# Tuning a nanobody against a bacterial heme oxygenase

The target is a bacterial heme oxygenase, an enzyme that opens the heme ring to make biliverdin. The binding site is mostly helical, with hydrophobic residues around Y163 and L167, a loop at S171 and G172, and the basic residues K204, K207 and R211.

Target sequence: MTEAKKNAQIDREKVSNENTTEPRTGRVDAPLATVRGKDEVTFAQRLRAETAQAHRFAESTNFVKGILKGVMDLESFANMQAGMYLVYEALEAELDRHKDHPLVSRVYFPVLSRKAALEEDLEFLYGEDWQSKVRSTPARQEYVDRIHWLGDNDPDLLVAHSYTRYLGDLSGGQVIAKIARRSLGLEGPDGLRFFDFEKIDSAKAFKDEYRSRLNNLPLSDLRASEIIDEAKQVFALNQRLFEELEGSWIRTLANCLPLGFNRRKRA

Starting nanobody: EVQLVESGGGLVQPGGSLRLSCVGSGQTYLINSMGWYRQAPGQEPEFLARINSDGTTYYADSVKGRFTISRDLAKSTVYLQMDYLKPEDTAVYYCNADIIMDPNDAWGQGTQVTVSS

Structure prediction before any mutation:
Amino acid sequence: MTEAKKNAQIDREKVSNENTTEPRTGRVDAPLATVRGKDEVTFAQRLRAETAQAHRFAESTNFVKGILKGVMDLESFANMQAGMYLVYEALEAELDRHKDHPLVSRVYFPVLSRKAALEEDLEFLYGEDWQSKVRSTPARQEYVDRIHWLGDNDPDLLVAHSYTRYLGDLSGGQVIAKIARRSLGLEGPDGLRFFDFEKIDSAKAFKDEYRSRLNNLPLSDLRASEIIDEAKQVFALNQRLFEELEGSWIRTLANCLPLGFNRRKRA
Amino acid sequence: EVQLVESGGGLVQPGGSLRLSCVGSGQTYLINSMGWYRQAPGQEPEFLARINSDGTTYYADSVKGRFTISRDLAKSTVYLQMDYLKPEDTAVYYCNADIIMDPNDAWGQGTQVTVSS
């Protein structure tokens, strides 16, 4: 059984079994202040501590704030989905290419893939010709280029991109979808499939398993630091992506505030 | 950002009870779920209980029937009622919050629970 097939089998079995939660298989990070000595600090704890700058966190949630507060319109939402499509298309192509790679294989989970869900969302939001509406931009191209460069030159570091994208995606999708449905005038799963992981029963259990996999990666201290540095780069790439979208929001909001709310109610 | 502060730890005799509290502050609208973990000296961290946004609760088998998680949404507060405490329950207890669209969780600083005669 290849590592990719083993991961797919483990994913289904672990997710189902994690509904009954086994403490040792569900191990989680503790705060760094409670761990004595560097030998006791896990890689997942380092990732969290060294990437947890409030600034990057706040900027990565700006469009989420727009959804949660009901001020984002459908056009801005669709533009966000288009940008994410280009990023996940590139990321998932490189993850698939490297599914048997010594490190990537250990965190390769096809059930996490977002490309197909985004294609369905974009077809709903833009119609049958949705592909002509998905345009590259400077920030989108920069992000896509980094992912492909890593696939060609240093696939170890794709672990940082997988961690940063998917563990965030797993967190709170049902809450976002519920609020977005109401505020954007959407029905059922329409336009919101990105937020739904149909084959994952417990997102919390899956995130704990993912972090356990990270903690068991055979990394030198230097290599661990390089993956953490790449994760910081992913946050910077996300920030630039969202800054492009935020400029679009500001102009749309300023020009169409009453219309945006009216469109939400009418839809 | 989200900050979590635990309280209610202390020294208790075997068979006794304690109630832990965890108050969230800051951008609490980003909290998706909250839970409790513990770490005893020389042991790996252990999941105990979690309450999801829809109110569904989950418990580790080691504490099922003795521990109860509950919440007050208006106060962004989660509680852990611990009954029939054993010396094996001695640990630092941590509050955890899953943050919407964030790969990283929020953690409290911990509160010590000591079960001893």

The structures and changes in binding here are all predictions, not measurements. Numbering is sequential along each chain, with no antibody scheme. Mutations are always in the nanobody, and each variant is built on and compared with the baseline, the best design so far.

## Y29S and N32D

Can you order Y29S with N32D without worrying about losing binding? No, predicted binding drops.

In CDR1, Y29 rests against target K65 and L68, while serine only grazes L68. D32 adds a hydrogen bond to the backbone of target G172, and the pose shifts. The new bond may not make up for the lost ring.

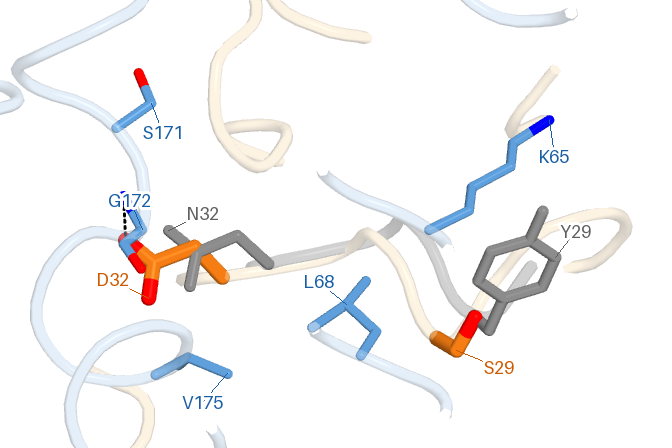
Y29S and N32D near target K65, L68 and G172, with old side chains gray, new ones orange and target residues blue. Only one of the repeated predictions is pictured each time, with dashes for its possible hydrogen bonds; the discussion ignores those that don't recur across predictions.

## Y29N and L30G

Does Y29N with L30G weaken or strengthen the grip? It weakens it in the model.

Y29 gives up target K65 and L68, and L30 loses its faint touch on L68. Neither replacement finds a steady partner, which suggests that this patch suits larger, greasier side chains.

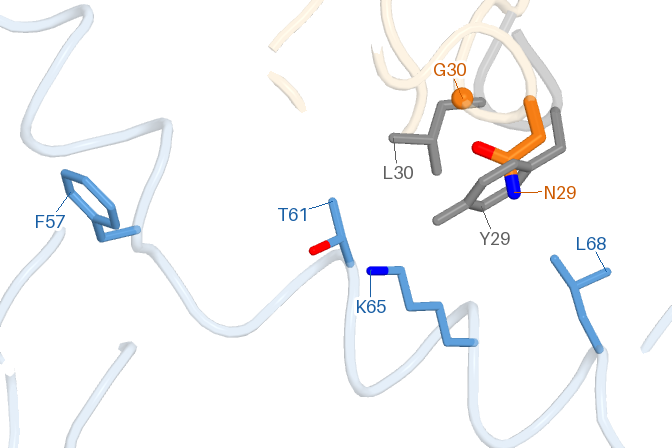
Y29N and L30G near target T61, K65 and L68.

## R50H and Y59I

Does R50H with Y59I impair binding? No, predicted binding improves, and both CDR2 mutations join the baseline.

Like arginine, H50 lies against target K204, but being mostly neutral it may ease repulsion. Position 59 goes from no steady contact to brushing target E22. The pose shifts, and the nanobody's N96 gains a hydrogen bond to target K204. Neither mutation can take sole credit.

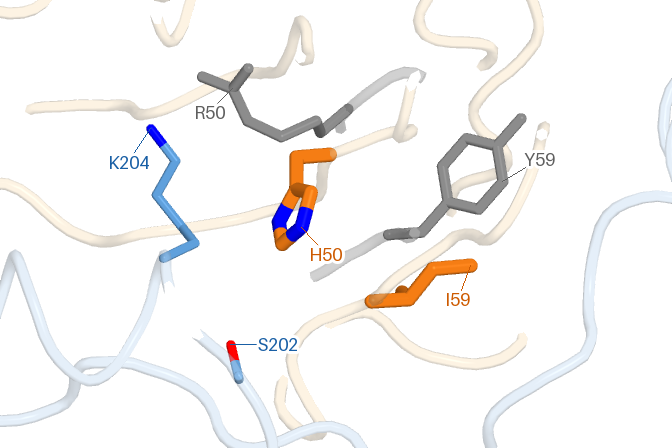
R50H and Y59I, with target S202 and K204.

## L30S and P103F

Is L30S with P103F enhancing, neutral or detrimental? Detrimental to predicted affinity.

In CDR3, P103 nestles among target Y163, T164, L167, G168 and F235. Phenylalanine keeps most of these, trading G168 for H55, but the nanobody's N104 loses its hydrogen bonds to target T51 and Y163. The larger ring may unsettle the loop. S30 also gives up light contact with target V64 and L68.

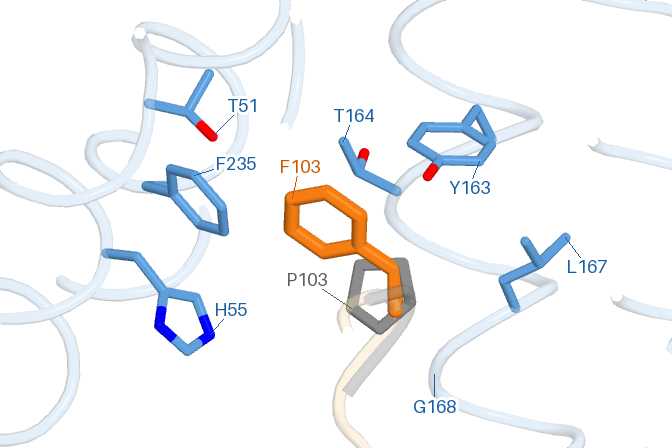
P103F among target H55, Y163, T164, L167 and F235.

## H50R and D98E

Is the nanobody a worse binder than the baseline after H50R and D98E? Yes, it is predicted to bind worse.

R50 puts a positive charge back against target K204. In CDR3, E98 keeps the salt bridge to target K207 but loses aspartate's hydrogen bond to target S171. Framework contacts with target V28 and D29 also go. Either the restored charge or the longer acid could be responsible.

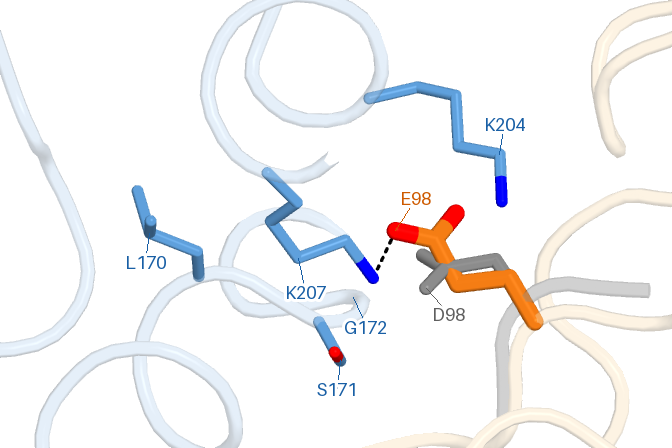
D98E beside target S171, K204 and K207.

## L30F and D105N

Is L30F with D105N safe to order? No, binding is expected to fall.

F30 turns a light touch into packing against target V64, K65 and L68. However, D105 in CDR3 forms salt bridges with target K204, K207 and R211, and neutral asparagine forms none. That loss probably outweighs both the added packing and any relief from sitting near the target's acidic D29.

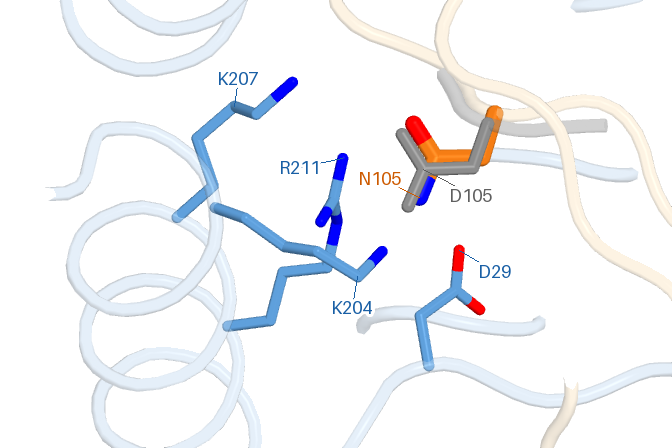
D105N near target D29, K204, K207 and R211.

## T56P and N96K

Do T56P and N96K loosen or tighten the hold? They loosen it, by prediction.

Position 56 has no steady target contact either way. N96 hydrogen-bonds to target K204, whereas lysine loses that bond and brings a positive charge near target R211. The pose shifts, and the nanobody's D105 loses its bridge to K204. Repulsion is a plausible cause.

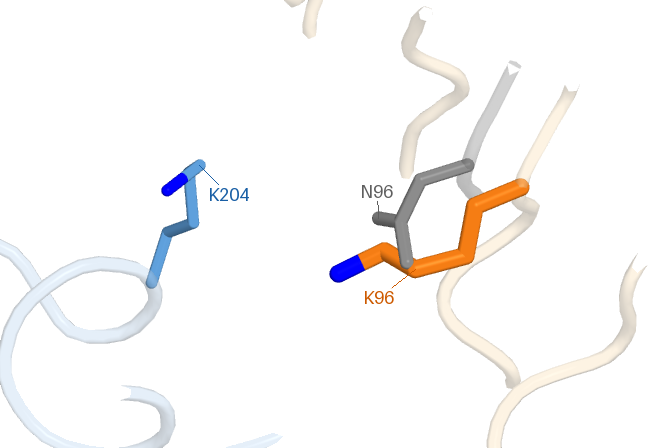
N96K beside target K204.

## S53N and G55R

Do S53N and G55R harm binding? No, predicted binding stays about the same, and the baseline is kept.

Both sit in CDR2. Position 53 skims target V175 before and after, and position 55 finds no steady partner. The pose shifts, but these side chains seem too peripheral to matter much.

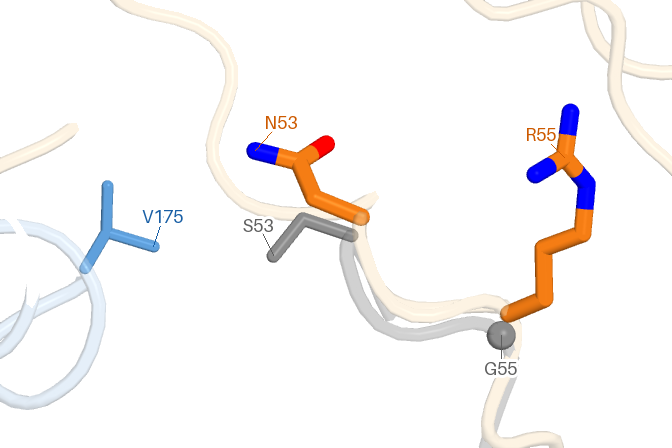
S53N and G55R, with target V175.

## Y29L and D98N

How should Y29L with D98N be classed: enhancing, neutral or detrimental? The prediction is detrimental.

L29 reaches target K65, L68 and K69, where the baseline's tyrosine meets only L68. N98 keeps the hydrogen bond to target S171 but loses the salt bridge to K207. As the pose shifts, the nanobody's D105 also parts from target K204. Weaker charge pairing is the likelier explanation.

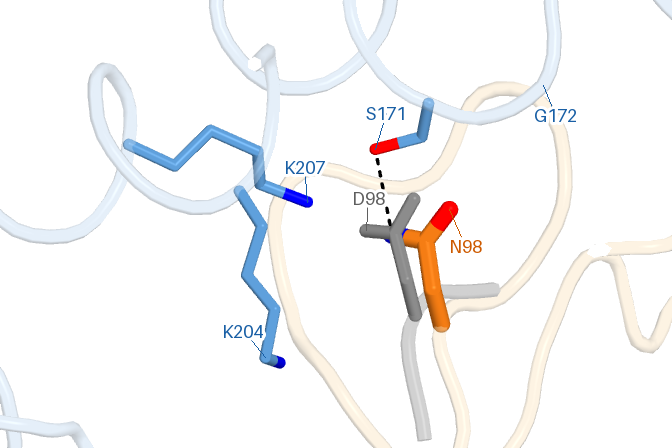
D98N near target S171, K204 and K207.

## G55Y and D98G

Does the nanobody bind worse with G55Y and D98G? Yes, in the model it does.

Y55, like glycine, makes no steady contact. G98 abandons both target S171 and K207, which probably accounts for the decline. The shifted pose brings the nanobody's Y58 to target D201 and S202, apparently without compensating.

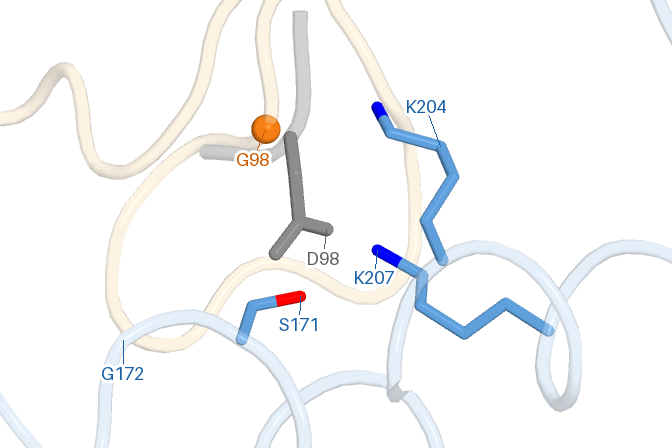
D98G near target S171, K204 and K207.

## G55E and T57Y

Can you order G55E with T57Y without losing binding? Yes, predicted binding holds about steady, and the baseline stays.

Position 55 again has no steady partner. Y57 reaches target N17 and E18, which threonine does not, and the pose shifts. This extra contact outside the main site brings no evident benefit.

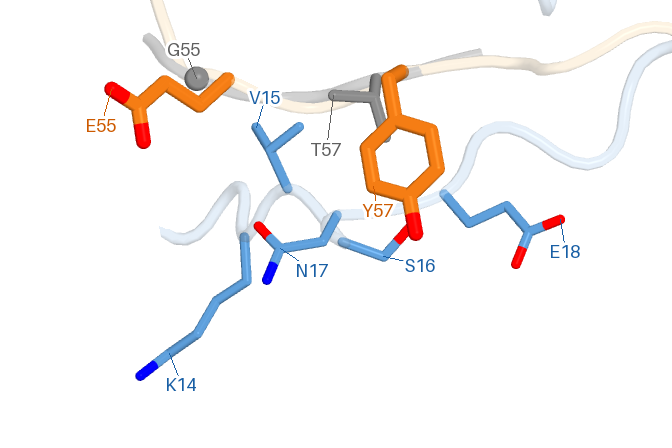
T57Y and G55E, with target N17 and E18.

## H50Y and D102L

Does H50Y with D102L weaken or strengthen the grip? It strengthens the predicted grip, and both mutations enter the baseline.

Y50 stays against target K204 and adds a hydrogen bond to target S202. In CDR3, L102 trades aspartate's hydrogen bond to target H55 for wider packing across H55, A58 and E59, keeping its backbone bond to target S171. Leucine plausibly suits this helix face better than an acid near E59, though the two mutations are not tested apart. The gain comes even as the nanobody's D98 loses its hydrogen bond to S171.

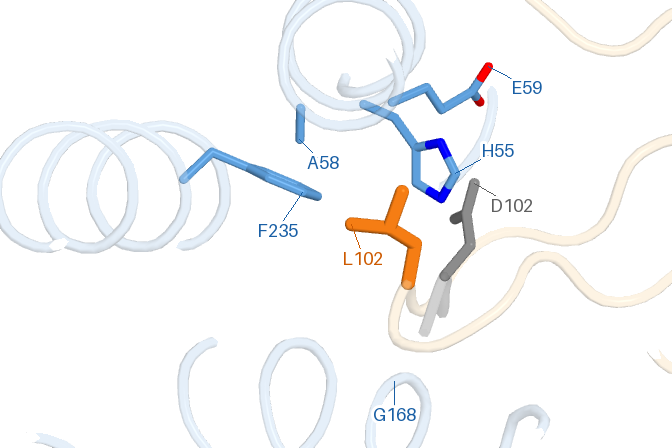
D102L against target H55, A58 and E59.

## Y29H and D98H

Is binding impaired by Y29H with D98H? Yes, the model says it is.

H29 keeps target L68 but lets go of K65. H98 lies against target S171, K204 and K207, yet lacks aspartate's salt bridge. Contact alone seems a poor substitute for a matching charge.

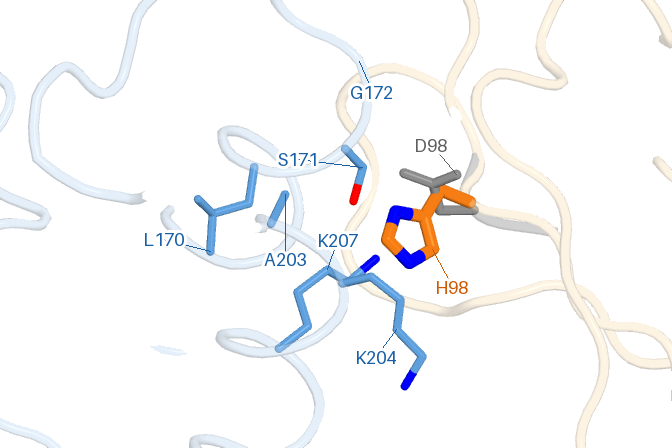
D98H beside target S171, K204 and K207.

## Y50S and D105S

Is Y50S with D105S enhancing, neutral or detrimental? Detrimental to computed affinity.

S50 still meets target K204 but loses the hydrogen bond to S202. S105 keeps its backbone bond to target R48 while surrendering the salt bridges to K204, K207 and R211. The nanobody's D98 gains a bridge to K204, seemingly too little to cover these losses.

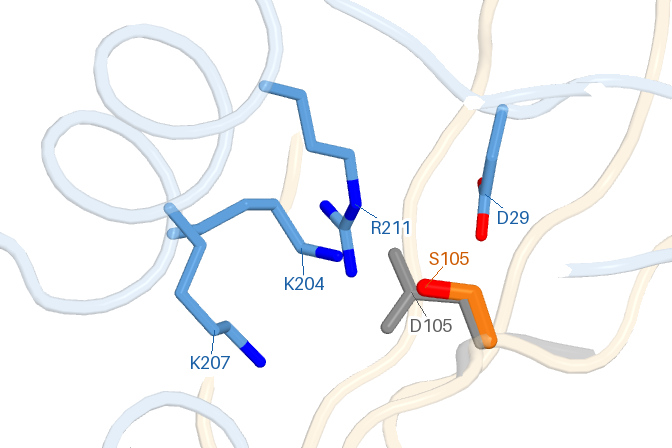
D105S near target K204, K207 and R211.

## What this target wants

The best design is the H50Y and D102L variant. Relative to the start it carries R50Y, Y59I and D102L, and it is predicted to bind far better, with a confidently modelled interface.

Final nanobody: EVQLVESGGGLVQPGGSLRLSCVGSGQTYLINSMGWYRQAPGQEPEFLAYINSDGTTYIADSVKGRFTISRDLAKSTVYLQMDYLKPEDTAVYYCNADIIMLPNDAWGQGTQVTVSS

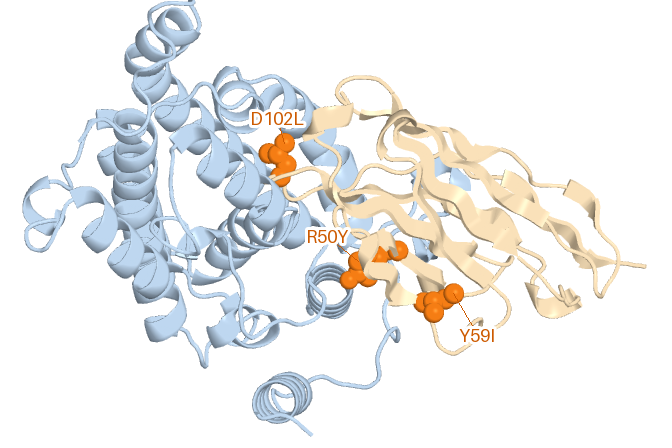
The whole final complex, with the target pale blue, the nanobody pale orange and side chains that differ from the start as orange spheres.

Every variant pairs two mutations, so single-position lessons are inferences. The predictions favor aspartates at nanobody positions 98 and 105 and a neutral, polar N96, all facing the target's basic patch of K204, K207 and R211. Position 50 fares best as a tyrosine reaching target S202.

They also favor a hydrophobic CDR3 tip: I100 and M101 against target I176, L102 along the H55 helix, and a compact P103 by Y163 and L167. Beside it, the nanobody's N104 bonds to target T51 and Y163. In CDR1, they support keeping Y29 against target K65 and L68.

The changes to avoid, by these predictions, are replacing either aspartate, placing positive charge at 50 or 96, enlarging P103 and trimming Y29 and L30. Mutations at nanobody positions 53, 55 and 57 show little promise.